# Side-chain replacements in a nanobody against IF-1

A phenylalanine stands out from a strand near the start of translation initiation factor IF-1 from Candidatus Carsonella. Its aromatic ring and the neighboring strands and loops form the target site for this nanobody.

Target sequence: MKNNNTFEMEGIVINTMPNATFKIKLENGILINAFISGKIRKNFIKIMIGDKVKILMSDYDLTKGKIIHRI

Starting nanobody: QLQLVESGGGLVQPGGSLRLSCEASGFTVSSSLMAWYRQAPGKQRELVAFIGRGGSTKYADSVKGRFTISRDNAKNTVYLQMNSLRPEDTAIYYCAKVSRISDRGAFAYWGKGTPVTVSS

Predicted complex (target, then binder):
């Protein structure tokens, strides 16, 4: 996937939500909802509360992101 | 050719309000990820608020409910309305265009900043 209109931030999982979606606390307490990528699900990576994660965010819609790595 | 000019900073008492403006030239603010950062003496520059190309907004926890980022696309200007100001909001406030996104984060084009001092 091209990263032309995306950027990365790091955060901590603070809550779980339906449909493999998680509430993430970013730097300075910024909150977003993030879903796991198909590759994370396909590789059986479990995302749990307290995990540090890397989030790919769109510069268009800041309300949600995609978890691309567990740190 | 890219230019960001911040204004509206100053000295204000706790509980007061200021509105910062960031006039942009050389690019269109509505086509860009725009942000306000601040840097207090002796601290790293920190993200305060950002507004996405589609108009979505996010805020640092310390300013949520007190600060509002907005834009006027006709004037090519981004604003930061700061209410209920506290001494810990004292900093130089920078307008930023996020111009590149990489695996290590975003790179920004910065304005020169506008100082805000909140003091009794």
């Amino acid at each position: 996937m091209k990263n032309n209109n995306t950027f990365e931030m790091e955060g901590i999982v603070i809550n779980t939500m339906p449909n493999a979606t998680f509430k993430i606390k970013l730097e300075n307490g910024i909150l977003i909802n993030a879903f796991i990528s198909g590759k994370i699900r396909k590789n059986f990576i479990k995302i749990m509360i307290g995990d540090k994660v890397k989030i790919l965010m769109s510069d268009y819609d800041l309300t949600k992101g995609k978890i691309i790595h567990r740190i | 050719q890219l230019q960001l000019v911040e204004s509206g900073g100053g000295l204000v008492q706790p509980g007061g309000s200021l509105r910062l403006s960031c006039e942009a030239s050389g690019f269109t603010v509505s086509s860009s990820l725009m942000a306000w950062y601040r840097q207090a003496p002796g601290k790293q520059r920190e993200l305060v608020a950002f507004i996405g190309r589609g108009g979505s907004t996010k805020y640092a926890d310390s300013v949520k409910g007190r600060f509002t980022i907005s834009r006027d696309n006709a004037k090519n200007t981004v604003y930061l309305q700061m209410n209920s100001l506290r001494p810990e909001d004292t900093a130089i406030y920078y307008c930023a265009k996020v111009s590149r996104i990489s695996d290590r984060g975003a790179f920004a084009y910065w304005g020169k900043g506008t100082p805000v001092t909140v003091s009794s």

Every structure here, and every gain, loss or tie, is computed rather than measured. Numbering is sequential along each chain and follows no antibody scheme.

In the starting model, binder L33 in CDR1 rests against target F7, D59 and L62. CDR2 meets the target loop from D59 to L62, while framework residues reach target N28 to I30. Each mutant is built from and compared with the current lead, initially the starting nanobody.

## D to S at position 103, G to L at position 105

Introduced together, these CDR3 replacements are a predicted setback for binding. Binder D103 lies against the like-charged target E8, which binder G105 only grazes. Serine should ease that repulsion, yet the mutant has no reliable pose, so the contacts do not explain the loss.

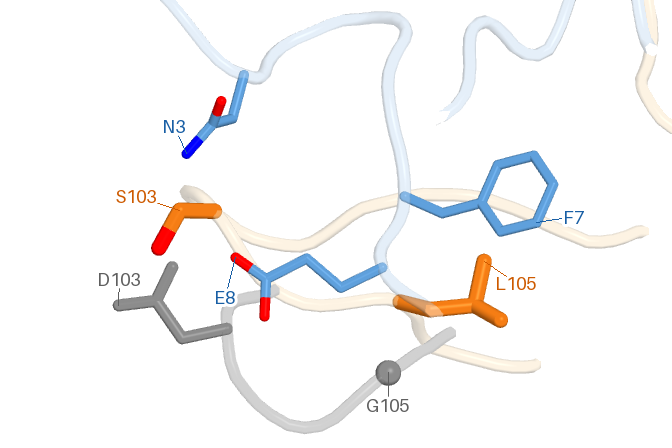
D to S at position 103 and G to L at position 105 are overlaid on the earlier pose, with old side chains gray, new ones orange and target N3, F7 and E8 blue. Throughout, dashed lines are the polar contacts of just the one model drawn; some don't hold up in repeat predictions, and the text doesn't count them.

## S to G at position 56, K to G at position 58

Should both CDR2 replacements be made, recognition of the target is expected to deteriorate. Binder S56 hydrogen-bonds to the backbone of target L62. Binder K58 does likewise with target L31 and leans on target I30 and L62. Glycines remove both side chains and add flexibility, which may be why the mutant cannot be confidently placed.

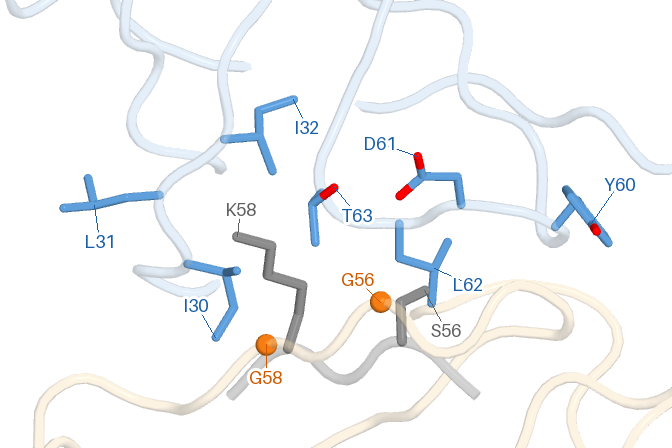
S to G at position 56 and K to G at position 58 appear beside target I30, L31 and L62.

## I to S at position 101, D to S at position 103

This CDR3 pair versus the current lead: weaker in prediction. Binder I101 only brushes target T6 and F7, and serine at 103 again removes the charge beside target E8. With no dependable model of the complex, the cause stays open.

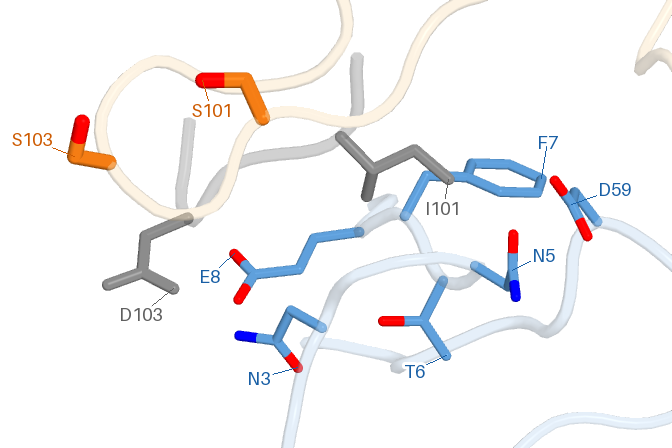
I to S at position 101 and D to S at position 103 are overlaid on the earlier pose near target T6, F7 and E8.

## V to R at position 98, D to S at position 103

In this binder, the two replacements are a predicted improvement. Binder V98 in CDR3 has no steady contact, whereas R98 hydrogen-bonds to the backbone of target N4 and T6, lies against F7 and forms a salt bridge with D59. Binder S103 gives up the like-charge contact with target E8.

Arginine's reach and charge plausibly suit this spot, although neither replacement is tested alone. Both carry forward in the current lead.

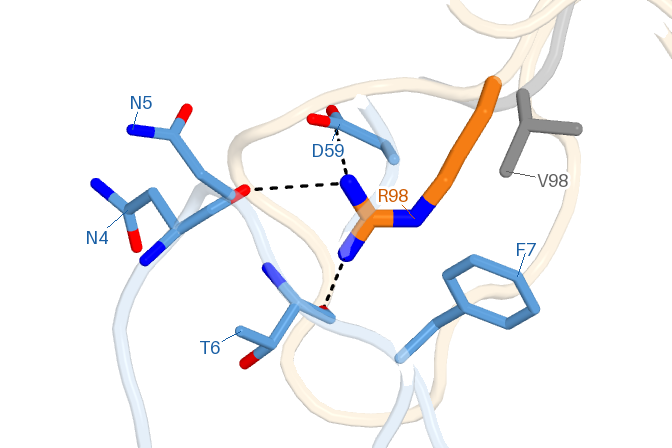
V to R at position 98 is shown with target N4, T6, F7 and D59.

## S to M at position 56

Should methionine go in here, modelled recognition deteriorates. Binder S56 sits against target L62 and hydrogen-bonds to its backbone. Methionine is bulkier and has no hydroxyl, and the mutant's placement is uncertain. Together with the glycine pair, this suggests a preference for a small hydrogen-bonding side chain.

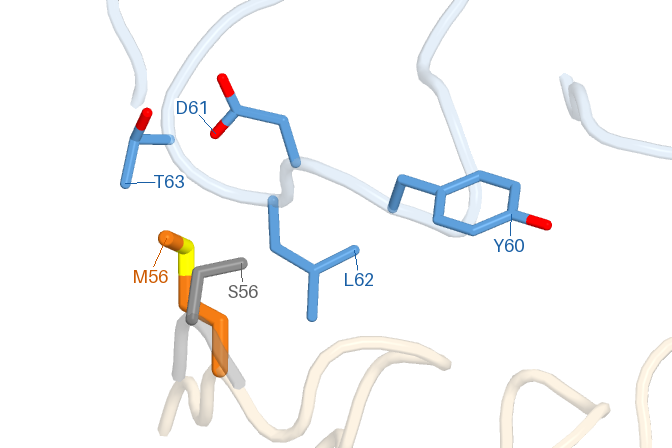
S to M at position 56 is shown beside target Y60 to T63.

## R to K at position 53, R to N at position 98

These replacements against the current lead: weaker predicted binding. Binder R53 in CDR2 lies along target D59 and Y60, making a salt bridge and a backbone hydrogen bond with D59. Binder R98 pairs with the same aspartate. Both new side chains are shorter and asparagine is uncharged, but no trustworthy pose shows which change matters.

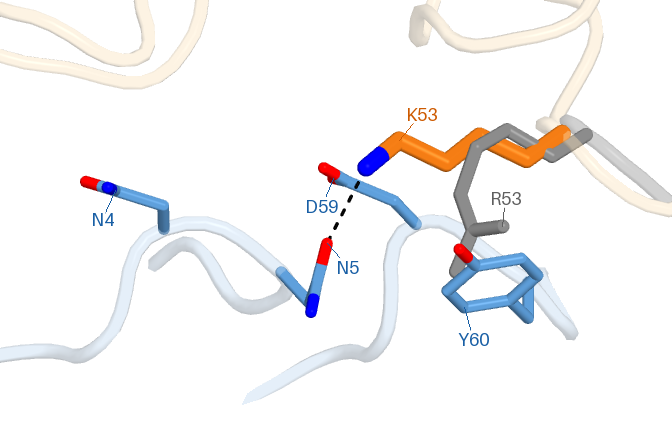
R to K at position 53 appears with target N4, N5, D59 and Y60.

## R to N at position 98, G to L at position 105

Introduced together, these replacements are a neutral change for predicted binding. Binder N98 keeps none of the arginine's steady contacts, while L105 reaches target F7 and M9, where glycine has no stable hold. Binder R100 gains a hydrogen bond to the backbone of target N4, but binder F50 leaves target F7 and binder A60 leaves target N28. Gains and losses may cancel, and the current lead stays.

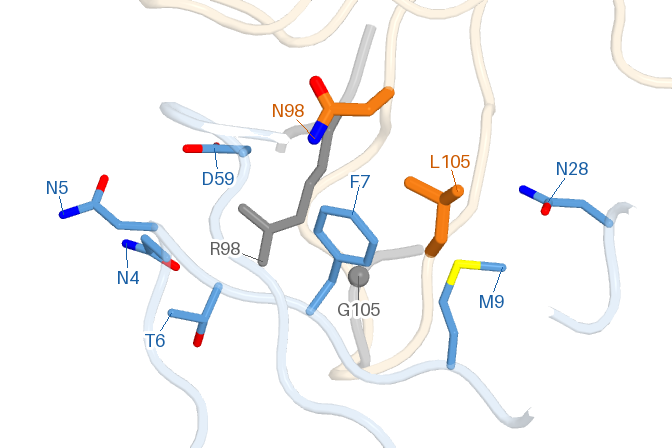
R to N at position 98 and G to L at position 105 appear with target N4, F7, M9 and D59.

## L to G at position 33

Should this leucine become glycine, recognition is predicted to deteriorate sharply. Binder L33 spans target F7, D59 and L62, touching both strand and loop. Removing its side chain probably leaves a gap in the hydrophobic packing, and no convincing complex emerges.

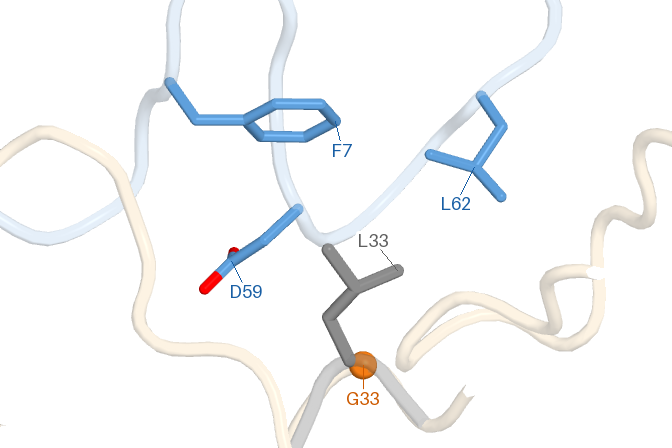
L to G at position 33 is overlaid on the earlier pose with target F7, D59 and L62.

## L to W at position 33, R to N at position 100

This mutant versus the current lead: far weaker in prediction, with no reliable pose. Tryptophan may be too large for leucine's place among target F7, D59 and L62. Binder R100 in CDR3 only skims target N4, N5 and D59, so position 33 is the likelier cause, though the pair does not isolate it.

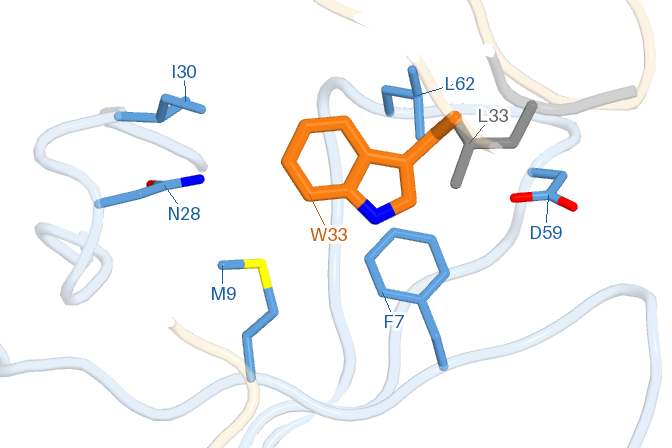
L to W at position 33 is shown with target F7, M9, D59 and L62.

## T to A at position 57, S to H at position 103

Brought into this binder, the pair improves computed binding. Neither old residue has a steady contact. Binder H103 now rests on target K2 and makes a backbone-to-backbone hydrogen bond with target E8, while binder A57 in CDR2 lightly touches target L62.

Histidine may help settle CDR3 along the target strand, but alanine could also contribute. Both join the current lead.

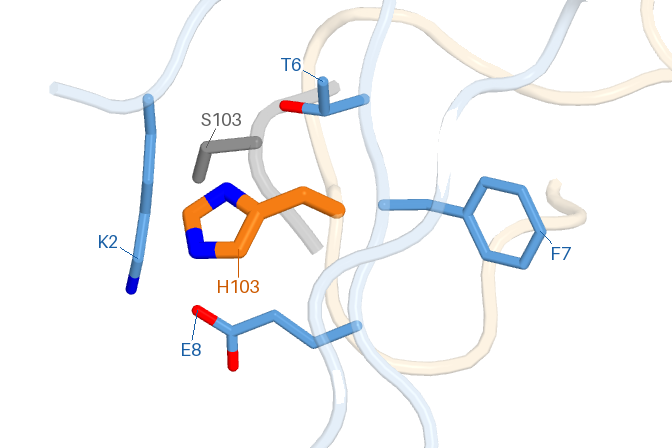
S to H at position 103 is shown with target K2, T6, F7 and E8.

## R to E at position 53, R to T at position 98

Should both arginines be replaced this way, recognition is expected to fall steeply. Glutamate puts a negative charge where binder R53 pairs with target D59. Threonine is probably too short to reach target F7 and the T6 backbone, as binder R98 does in the current lead. Both reasons are inferences, since the mutant finds no clear placement.

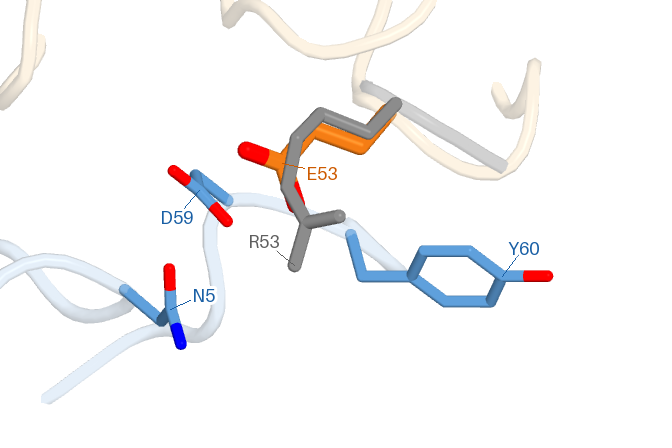
R to E at position 53 is overlaid on the earlier pose near target N5, D59 and Y60.

## R to K at position 53

Lysine alone versus the current lead: far weaker predicted binding. Binder K53 keeps arginine's contacts with target D59 and Y60, salt bridge included, and adds a hydrogen bond to target N5. Binder S56 gains a bond to the backbone of target Y60, and binder K58 reaches target I32.

However, backbone hydrogen bonds disappear between binder G54 and target Y60 and between binder H103 and target E8. Charge alone seems insufficient, and arginine's flat guanidinium group may help set how the binder sits.

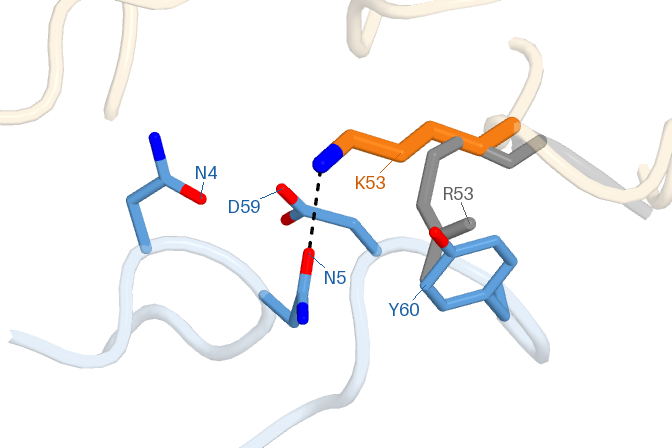
R to K at position 53 is drawn beside target N4, N5, D59 and Y60.

## Y to H at position 59

Introduced into CDR2, this replacement is neutral for modelled binding. Tyrosine and histidine each just graze target I30, suggesting a peripheral position with little to gain or lose. The current lead keeps tyrosine.

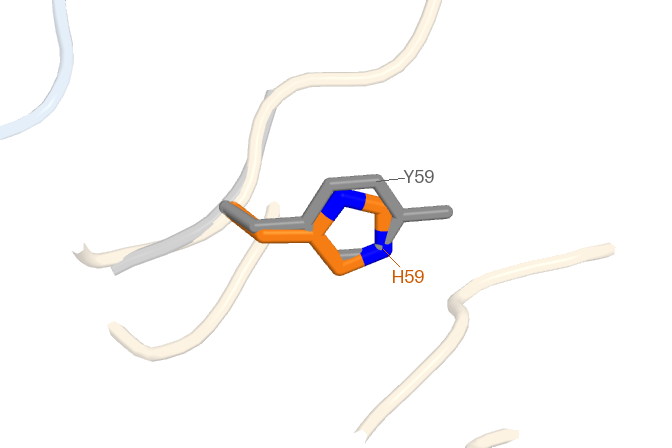
Y to H at position 59 is shown with no target residue close enough to draw.

## R to Y at position 53, G to K at position 105

Should these replacements be made, predicted recognition deteriorates greatly. Tyrosine cannot reproduce the salt bridge from binder R53 to target D59. Lysine at 105, where glycine makes no steady contact, may bring a charge near the nonpolar target F7 and M9. The pose is uncertain, and either could be responsible.

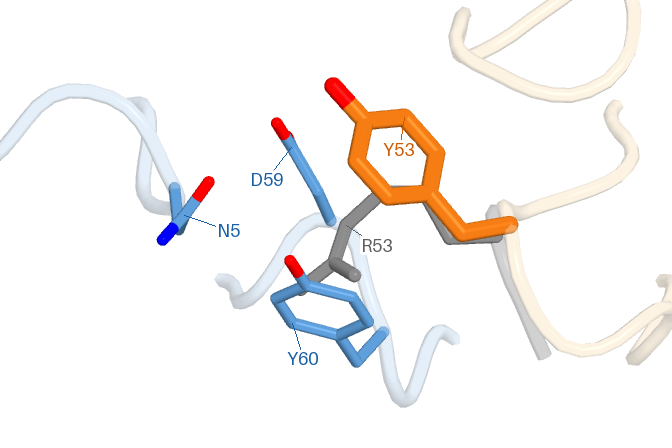
R to Y at position 53 appears with target N5, D59 and Y60.

## G to L at position 105

Leucine alone against the current lead: stronger predicted binding. Binder L105 covers target F7 and M9, a hydrophobic patch for which glycine offers no side chain. Binder F50 withdraws from that patch, and binder L33 trades target L62 for D59. Binder R100 gains a salt bridge with target D59 and a hydrogen bond to the backbone of target N4.

The replacement enters the current lead. It also appears above in a losing pair and a neutral one, so its value seems to depend on the surrounding sequence.

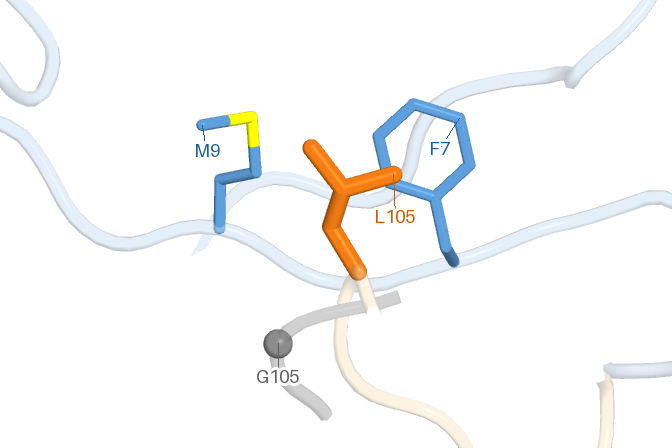
G to L at position 105 is shown with target F7 and M9.

## H to S at position 103, R to P at position 104

Introduced into CDR3, this pair leaves predicted binding about the same. Binder S103 keeps the backbone hydrogen bond with target E8, so that bond does not require histidine here. Binder R104 brushes target F7 and E8, and proline brushes only E8.

Binder L105 gains a backbone bond with target E8, perhaps offsetting binder R100's lost contacts with target N4 and D59. Neither replacement is kept.

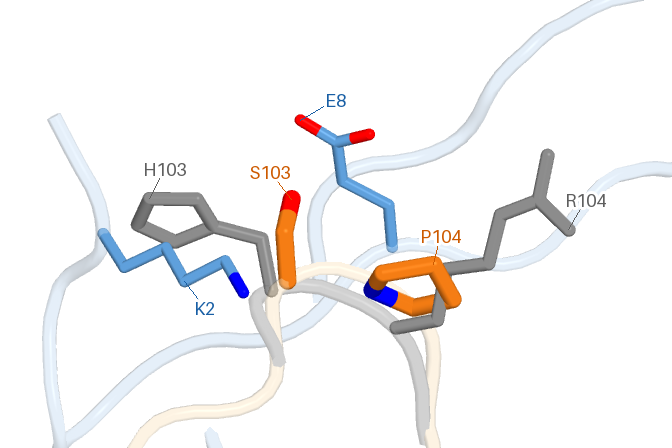
H to S at position 103 and R to P at position 104 appear with target K2 and E8.

## F to V at position 50, R to F at position 53

Should both CDR2 replacements be made, recognition is expected to be far poorer. Binder V50 still touches target L62. Binder F53 keeps the packing and backbone bond at target D59, stays against Y60 and reaches N5, but has no salt bridge.

Binder framework residues L47 and D61 also lose their hydrogen bonds to target N28, and new packing elsewhere apparently does not compensate. The lost arginine is a plausible cause, though valine may share the blame.

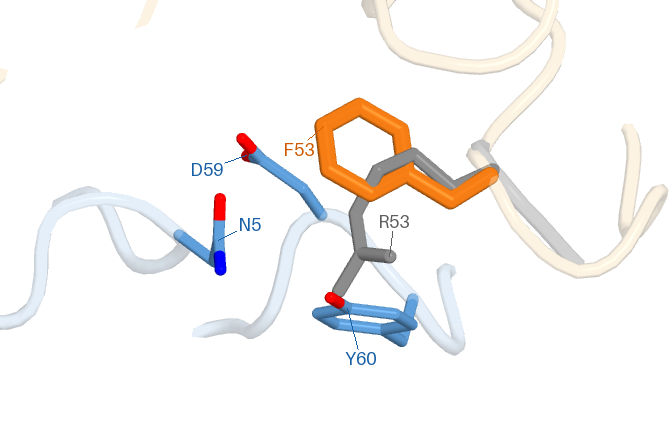
R to F at position 53 is shown with target N5, D59 and Y60.

## The resulting design

The best design carries T to A at position 57, V to R at position 98, D to H at position 103 and G to L at position 105. Its predicted binding is far better than the starting nanobody's, and its interface is modelled with moderate confidence.

Final sequence: QLQLVESGGGLVQPGGSLRLSCEASGFTVSSSLMAWYRQAPGKQRELVAFIGRGGSAKYADSVKGRFTISRDNAKNTVYLQMNSLRPEDTAIYYCAKRSRISHRLAFAYWGKGTPVTVSS

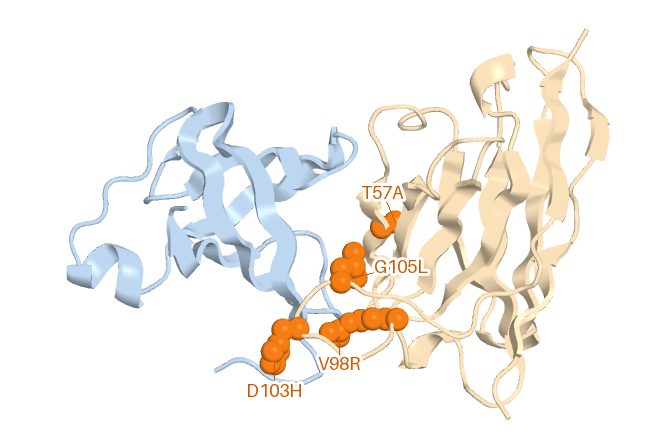
The whole final complex shows the target in pale blue and the binder in pale orange, with side chains that differ from the start as orange spheres.

## What this target wants from a binder

The predictions favor arginines around target D59, at binder positions 53, 98 and 100. Position 53 looks strictest: every mutant that replaces it fares worse, even with lysine alone. For the nonpolar surface of target F7, M9 and L62, they favor leucines at binder positions 33 and 105, with binder F50 retained beside target L62.

Hydrogen bonds to the target backbone complete the modelled interface. Binder G54, S56 and K58 supply them from CDR2, L47 and D61 from the framework, and position 103 from CDR3, where histidine or serine can serve. Binder positions 59 and 104 appear to tolerate the replacements tried.

The predictions argue against losing arginine at binder position 53, stripping away or probably enlarging the leucine at 33, putting methionine at 56, and reducing 56 and 58 together to glycine.